Biochemist: The target is a bacterial helix-turn-helix protein: MRENLRKARKAVGLTQQAMADKLGISLRYYQQIEAGDRTGDFTLWDTLEDITGIHQRILRDQENNRL

The starting antibody Fv is: VH: QVQLVESGPGLVQPSQSLSITCTVSGFSLTNYEDHWVRQSPGKGLEWLGVIEDNGVTWYNAAFISRLSITKDNSKSQVFFKMNSLQPNDTAVYYCDRRDTRSYAEQYWGQGTLVTVSA VL: DVLMTQSPLSLPVSLGDQASISCRSSQTLVDDDGNNYLEWYLQKPGQSPKLLIYKASNRAYGVPDRFSGSGSGTDFTLKISRVEAEDLGVYYCFQAFGSSITFGGGTKLEIK

In silico complex, binder last:
């Protein structure tokens, strides 16, 4: 899970759908990025940094979510 | 009016590959995804995979080792390929286009029956 | 994988009856914005599946108001207030939350 990304998105008042729209990607692809199931490309992370104002290294950081 | 038509071989021999083409007409939206779903007589509906308008793919884990979805935007076609077919792969195969901005807007082909001989 | 369990497997009804179909997921389908990524489909004999309900409770375009969806998280219900002959067929629930996509096993709505 990318908890820092989730928090940063919520801090700017965006739903997952609204963020996906701004990124020009599907909701499912964005959800996979936020869940940590996909890596994405540099353009995606540059855009996320621009939207949130948070360094992409912080946004990409993943929590271990073990069941 | 959006229309999807699946075109496939009908009959396939065991261990052979399956290729199906989904031809899409009447569509002009920029945010969509194309799903592949099959239905066998005893199992109901199974989701197989998806390709997004930008070419990103994602597959059901049970099929990922033998499934490939590609497309040619210039022809408005989506290509489904599955390797190493066995008799339990006999099913009706559907393509299904979804607008990713409107959850209520979906377009299904009529499906194509693929029979894998015993 | 997210397992989708429907009950009952077969639901015999008389025309005009209320029908209720249950779907349970092995994992939550609600996101942190409160959206439940659960859909209901009807497949009539010889036809492709037709979307009835999206996001657990919203009727798709052209779907009669006798269809309603409810539930959240892991437990979902489709109700038909007055069954008509055109409602007969197999109903499927479907989830598309995260990276896993699965259908339920189906519920056949049929005349007693």
């Amino acid at each position: 899970m990318r908890e820092n990304l989730r928090k940063a998105r919520k801090a700017v008042g965006l739903t997952q759908q609204a963020m996906a729209d701004k990124l020009g990607i599907s909701l499912r692809y964005y959800q996979q990025i936020e869940a940590g199931d996909r890596t994405g490309d540099f353009t995606l992370w540059d855009t996320l940094e621009d939207i949130t104002g948070i360094h992409q290294r912080i946004l990409r950081d993943q929590e271990n979510n073990r069941l | 009016q959006v229309q999807l038509v699946e075109s496939g071989p009908g009959l396939v021999q065991p261990s052979q590959s399956l290729s199906i083409t989904c031809t899409v007409s009447g569509f002009s939206l920029t945010n969509y995804e194309d799903h592949w779903v099959r239905q066998s007589p005893g199992k109901g509906l199974e989701w197989l995979g998806v390709i997004e308008d930008n070419g990103v793919t994602w597959y059901n884990a049970a099929f990922i080792s033998r499934l490939s979805i590609t497309k040619d935007n210039s022809k408005s076609q989506v290509f489904f390929k599955m390797n190493s077919l066995q008799p339990n792969d006999t099913a009706v195969y559907y393509c299904d286009r979804r607008d990713t901005r409107s959850y209520a807007e979906q377009y299904w082909g009529q499906g194509t029956l693929v029979t894998v001989s015993a | 994988d997210v397992l989708m369990t429907q009950s009952p497997l077969s639901l015999p009804v008389s025309l005009g009856d209320q029908a209720s179909i249950s779907c349970r997921s092995s994992q939550t389908l609600v996101d942190d914005d409160g959206n439940n990524y659960l859909e209901w489909y009807l497949q009539k004999p010889g036809q492709s599946p037709k979307l009835l309900i999206y996001k657990a409770s919203n009727r798709a375009y052209g779907v009669p108001d006798r269809f309603s969806g409810s539930g959240s998280g892991t437990d979902f219900t489709l109700k038909i207030s007055r069954v008509e002959a055109e409602d007969l067929g197999v109903y499927y629930c479907f989830q598309a939350f995260g990276s896993s996509i699965t259908f339920g096993g189906g519920t056949k709505l049929e005349i007693k």

Structural biologist: Every structure and outcome here is a computed prediction, and none is an experimental measurement.

Biochemist: Numbering each chain sequentially, what do heavy-chain H35Q in CDR-H1 and light-chain D33S in CDR-L1 do?

Structural biologist: Predicted binding is weaker, so the starting design remains the incumbent. Neither antibody can be placed reliably on the target, which leaves no contacts to explain the drop.

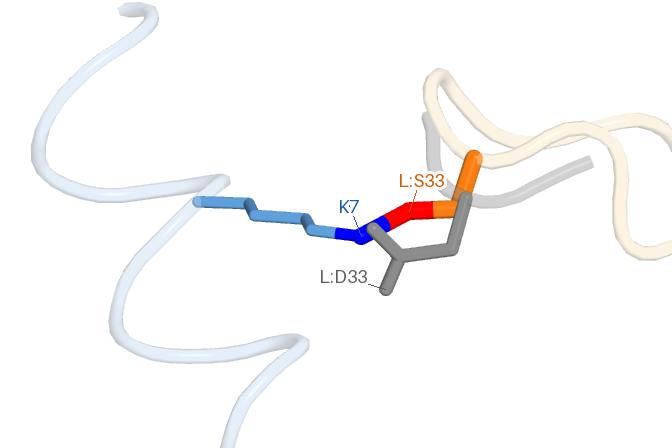
Light-chain D33S near target K7, with the old binder laid onto the new pose, the old side chain gray, the new one orange and the target blue. Each close-up shows one of several predicted models, with close polar atoms joined by dashes; the text counts only contacts that most of the models share.

Biochemist: What about light-chain D32S in CDR-L1 with light-chain S99N in CDR-L3?

Structural biologist: Predicted affinity is lower. The variant gives up a negative charge and enlarges a small polar side chain, but its position on the target is too uncertain to say which matters.

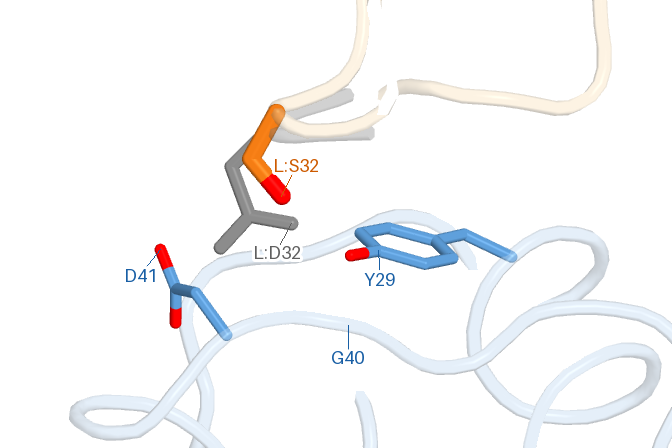
Light-chain D32S with target Y29, G40 and D41, the old binder overlaid on the new pose.

Biochemist: And heavy-chain R98H and D99S, side by side in CDR-H3?

Structural biologist: That pair is predicted to impair binding. Two oppositely charged residues become largely neutral, and there is still no dependable model of the complex.

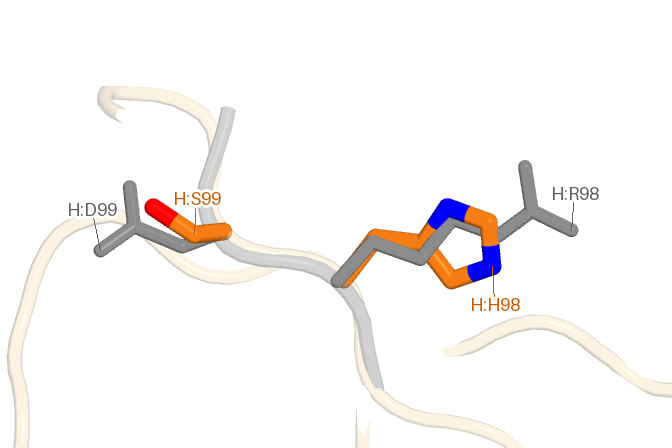
Heavy-chain R98H and D99S, the old binder overlaid on the new pose, with no target residue near enough to draw.

Biochemist: How does heavy-chain T100V in CDR-H3 fare alongside light-chain D32N?

Structural biologist: It is inferior by the score. Both mutations roughly preserve shape, one removing a hydroxyl and the other a charge, but the docking is too doubtful to suggest a cause.

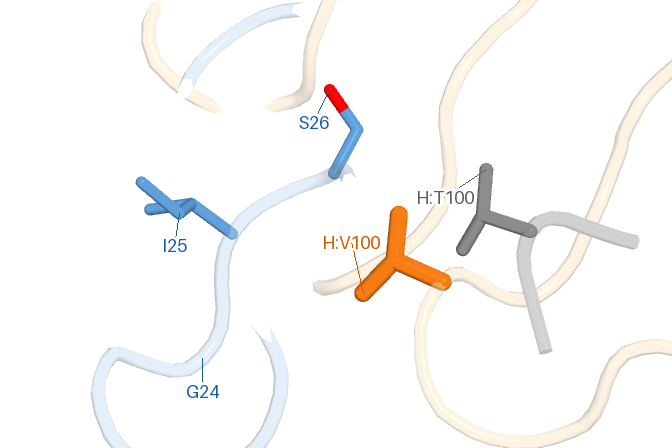
Heavy-chain T100V with target G24, I25 and S26.

Biochemist: Suppose the mutations are aromatic: heavy-chain E33Y in CDR-H1, heavy-chain Y103F in CDR-H3 and light-chain D33Y.

Structural biologist: Predicted binding is reduced. Two carboxylates give way to bulky rings and a tyrosine loses its hydroxyl, without producing a credible interface.

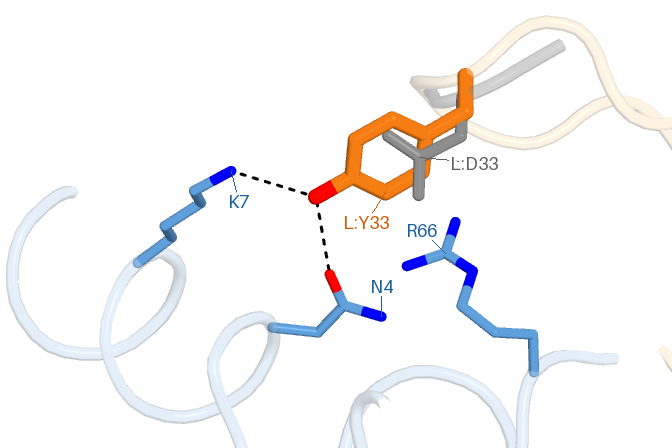
Light-chain D33Y with target N4, K7 and R66, the old binder overlaid on the new pose.

Biochemist: What happens with heavy-chain T100I and Y103E?

Structural biologist: Predicted binding is essentially unchanged, and the incumbent stays. CDR-H3 gains a hydrophobic side chain at one position and an acid at another, yet the placement remains unresolved.

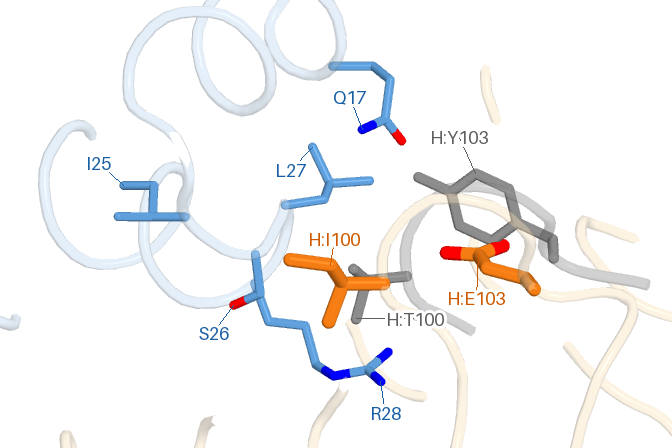
Heavy-chain T100I and Y103E with target Q17, I25, S26, L27 and R28.

Biochemist: And heavy-chain V56S in CDR-H2 with light-chain D33L?

Structural biologist: This variant has lower predicted affinity. One loop becomes more polar and the other greasier, but I have no trustworthy contacts to interpret.

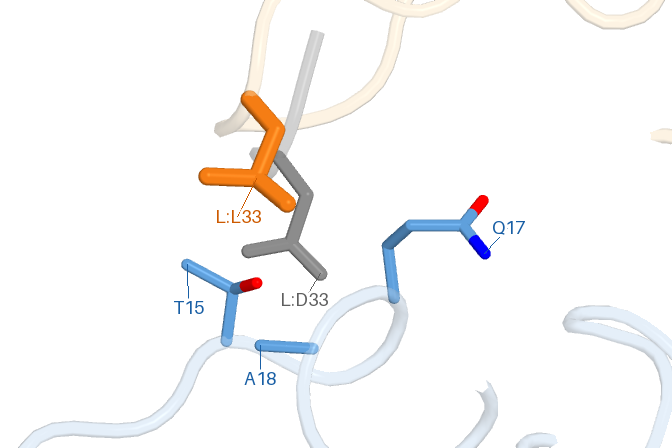
Light-chain D33L with target T15, Q17 and A18, the old binder overlaid on the new pose.

Biochemist: How about heavy-chain R98H paired with light-chain D33I?

Structural biologist: Predicted binding is weaker, again with no settled arrangement. Every variant replacing light-chain D32 or D33 has fallen behind. That may reflect a need for acid there, though each carries other mutations too.

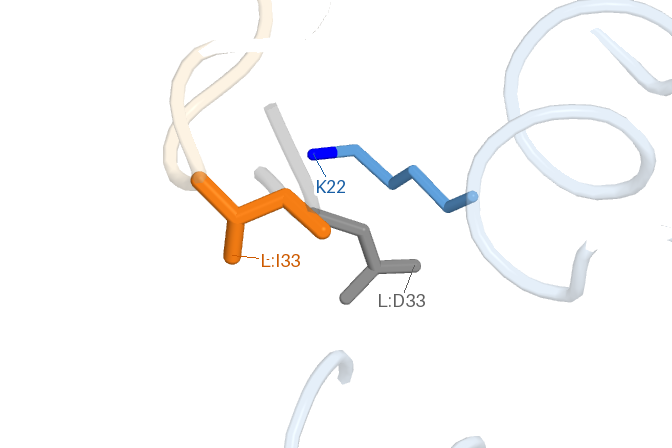
Light-chain D33I with target K22, the old binder overlaid on the new pose.

Biochemist: What comes of heavy-chain N31R in CDR-H1 and W58Y in CDR-H2?

Structural biologist: Predicted binding is stronger, and this variant becomes the incumbent. The antibody now takes up a well-defined position. Heavy-chain R31 rests against target G24, while heavy-chain Y58 lies against target Q32 and R38.

Arginine's long side chain may reach a surface that asparagine cannot, and tyrosine offers a smaller ring with a hydroxyl, plausibly suited to those polar neighbours. The mutations arrive together, so neither can take the credit alone.

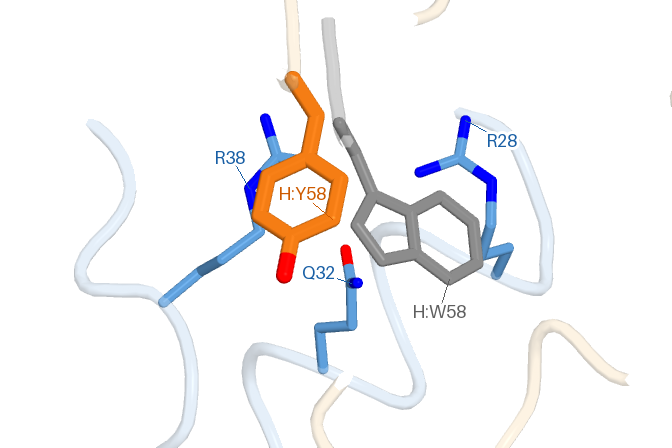
Heavy-chain W58Y with target R28, Q32 and R38.

Biochemist: On that background, what do heavy-chain E52D in CDR-H2, heavy-chain Y103M and light-chain I101L in CDR-L3 do?

Structural biologist: Predicted affinity is much higher, giving a new incumbent. Heavy-chain E52 hydrogen-bonds to target S26, forms a salt bridge with target R28 and touches target Y29. The shorter D52 gives up the latter two contacts, but keeps the hydrogen bond and sits snugly against S26.

Light-chain I101 only grazes target R28 and Q32, whereas L101 packs against R28. Heavy-chain position 103 stays marginal: tyrosine brushes target L27 and R28, methionine just L27.

Biochemist: Does the rest of the interface shift?

Structural biologist: Yes. Heavy-chain Y58 gains contact with target R28, heavy-chain N54 hydrogen-bonds to the backbone of target G24, and heavy-chain R31 moves its packing from target G24 to I25. Heavy-chain T100 loses contact with target S26, as does light-chain F97 with target Q31. My inference is that a closer fit around R28 and the target's G24–S26 loop outweighs the lost salt bridge, although no mutation is isolated.

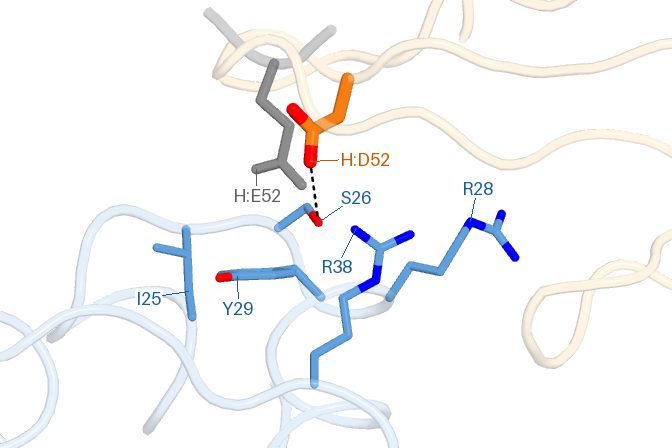
Heavy-chain E52D with target I25, S26, R28, Y29 and R38.

Biochemist: What about heavy-chain T100D and S102N, both in CDR-H3?

Structural biologist: Predicted binding is improved, and the variant takes over as incumbent. Heavy-chain T100 merely skims target Q17. D100 hydrogen-bonds to that glutamine and to the backbone of target L27, and lies against target S26. A carboxylate is a good hydrogen-bond acceptor, which may offset its closeness to the like-charged target D21.

Heavy-chain position 102 has no persistent target contact as serine or asparagine, so the contacts point toward D100, though an indirect effect of N102 is possible. Meanwhile heavy-chain R31 regains packing against target G24 and loses a hydrogen bond to the backbone of target I25.

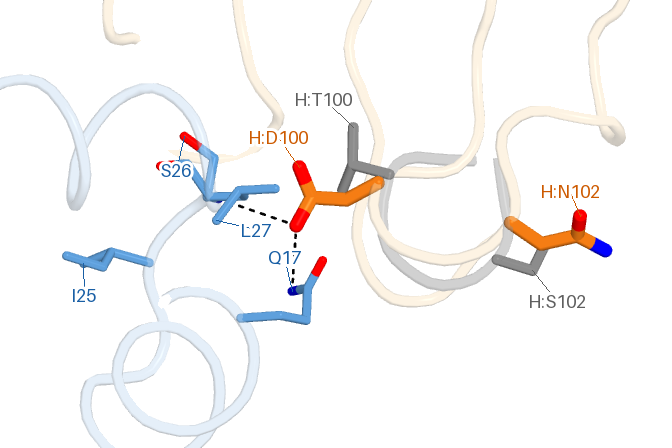
Heavy-chain T100D and S102N with target Q17, I25, S26 and L27.

Biochemist: How do heavy-chain H35W and light-chain G98E in CDR-L3 compare with that?

Structural biologist: They are predicted to impair binding severely. In the incumbent, heavy-chain H35 lightly touches target R28, and the backbone of light-chain G98 hydrogen-bonds to the same arginine. The variant has no reliable placement. Glutamate might seem a natural partner for arginine, but both replacements add bulk and could crowd this site. Losing glycine's flexibility could also distort the loop.

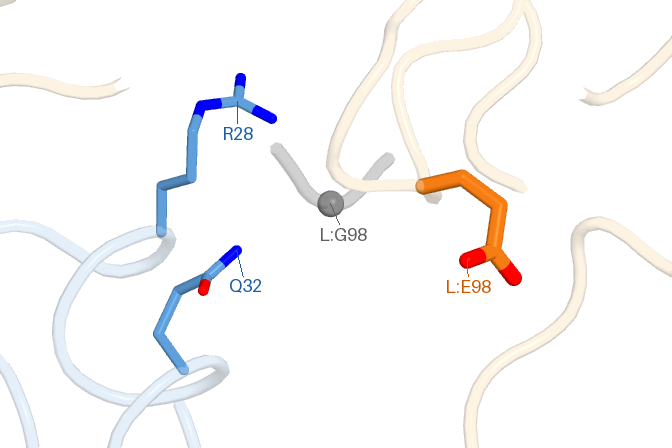
Light-chain G98E with target R28 and Q32.

Biochemist: And heavy-chain R31E and N54L together with light-chain L101F?

Structural biologist: Predicted binding is far weaker, and the complex is no longer well defined. In the incumbent, heavy-chain R31 and N54 both hydrogen-bond to the backbone of target G24, with R31 also lying against target G24 and I25. Neither glutamate nor leucine can donate such a side-chain hydrogen bond. Phenylalanine may also fit poorly where light-chain L101 meets target R28. Any of the three could be responsible.

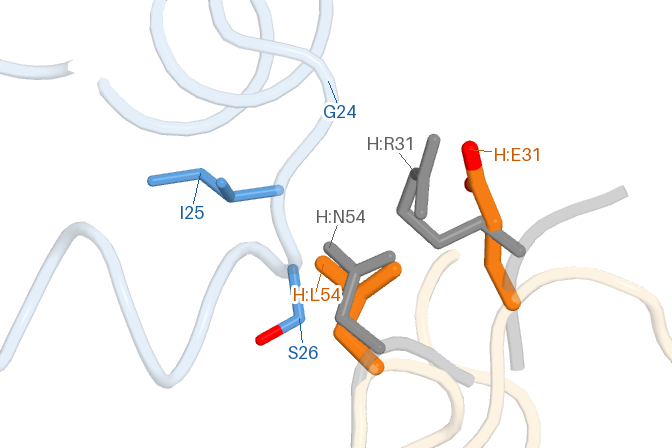
Heavy-chain R31E and N54L with target G24, I25 and S26.

Biochemist: What follows from heavy-chain E105I in CDR-H3 and light-chain Y37L in CDR-L1?

Structural biologist: Predicted affinity is about level, so the incumbent holds. Heavy-chain position 105 makes no lasting target contact either way. Light-chain Y37 rests on target L27, while the smaller leucine only grazes target Q31.

Elsewhere, light-chain D32 and D33 gain packing against target Q16, and D33 hydrogen-bonds to the backbone of target Q17. Heavy-chain D100 loses its hydrogen bond to Q17 but also escapes the nearby charge of target D21. The gains and losses may simply cancel.

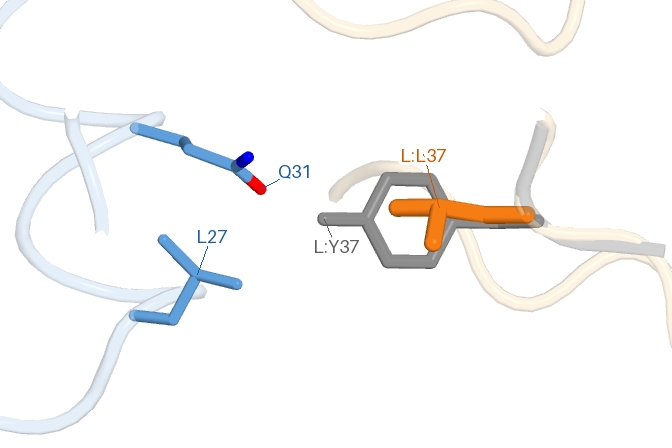
Light-chain Y37L with target L27 and Q31.

Biochemist: And heavy-chain E105I with light-chain V30L in CDR-L1?

Structural biologist: Predicted binding is practically unchanged, and the variant is not carried forward. Neither position engages the target consistently before or after, which probably explains the indifference.

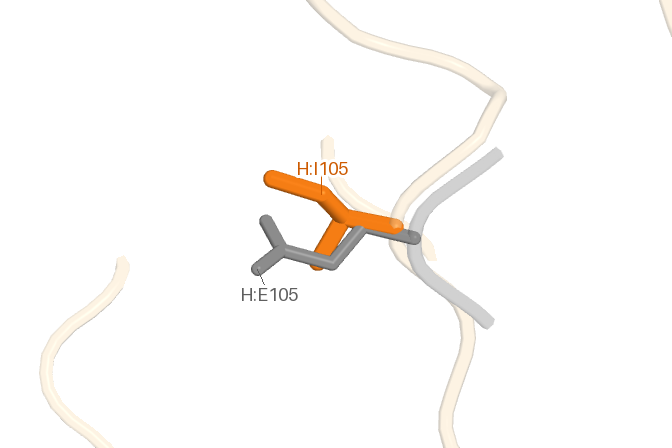
Heavy-chain E105I, with no target residue within drawing range.

Biochemist: What do heavy-chain E33Q and R101Y do?

Structural biologist: The variant is markedly inferior by the score. In the incumbent, heavy-chain E33 forms a salt bridge with target R28. Heavy-chain R101, in CDR-H3, forms one with target D21 and lies against both D21 and target Q17. The neutral replacements can sustain neither ion pair, and the predicted docking becomes unreliable. Lost charge complementarity is a likely reason, though I cannot divide the effect between them.

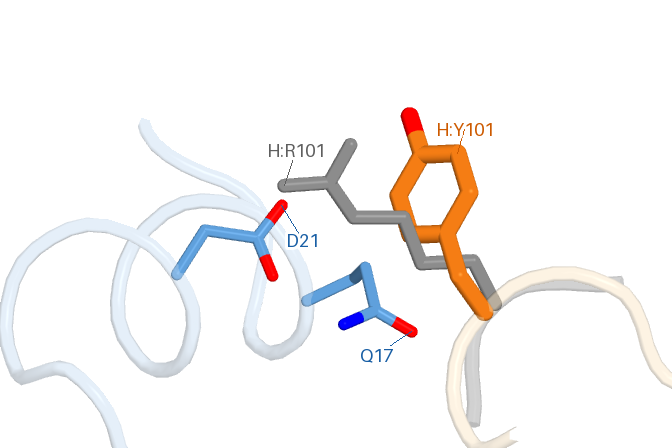
Heavy-chain R101Y with target Q17 and D21.

Biochemist: Which design is best overall?

Structural biologist: The incumbent carrying heavy-chain N31R, E52D, W58Y, T100D, S102N and Y103M, plus light-chain I101L. Its predicted binding is far stronger than the starting design's, and its interface is modelled with confidence.

Its sequence is: VH: QVQLVESGPGLVQPSQSLSITCTVSGFSLTRYEDHWVRQSPGKGLEWLGVIDDNGVTYYNAAFISRLSITKDNSKSQVFFKMNSLQPNDTAVYYCDRRDDRNMAEQYWGQGTLVTVSA VL: DVLMTQSPLSLPVSLGDQASISCRSSQTLVDDDGNNYLEWYLQKPGQSPKLLIYKASNRAYGVPDRFSGSGSGTDFTLKISRVEAEDLGVYYCFQAFGSSLTFGGGTKLEIK

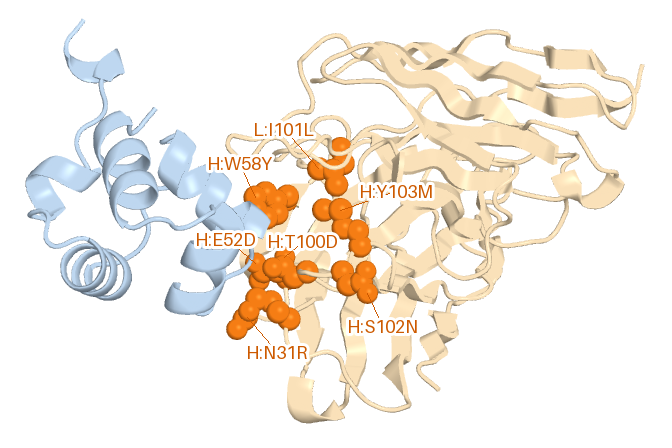
The whole final complex, with the target pale blue, the binder pale orange and side chains that differ from the start as orange spheres.

Biochemist: So what does this target want from a binder?

Structural biologist: The predictions favor a close-fitting pocket for target R28: an acid at heavy-chain 33, packing from heavy-chain Y58 and light-chain L101, and backbone hydrogen bonds from light-chain A96 and G98.

Along target G24 to L27, they favor hydrogen-bond donors at heavy-chain 31 and 54 and short acids at heavy-chain 52 and 100. Heavy-chain V56 covers target Y29, and the backbone of heavy-chain T57 bonds to target R38.

Charges should match locally. Heavy-chain R101 pairs with target D21. Light-chain D32 forms salt bridges with target R6, R9 and K10, despite sitting near target E34. Light-chain D33 also pairs with target R9, and light-chain D31 hydrogen-bonds to target Q31.

Heavy-chain 105 and light-chain 30 and 37 appear tolerant of the replacements tried. With the caveat that every mutation comes in a combination, the predictions argue against adding bulk around target R28, removing the donors beside target G24, or neutralizing the charges that form salt bridges.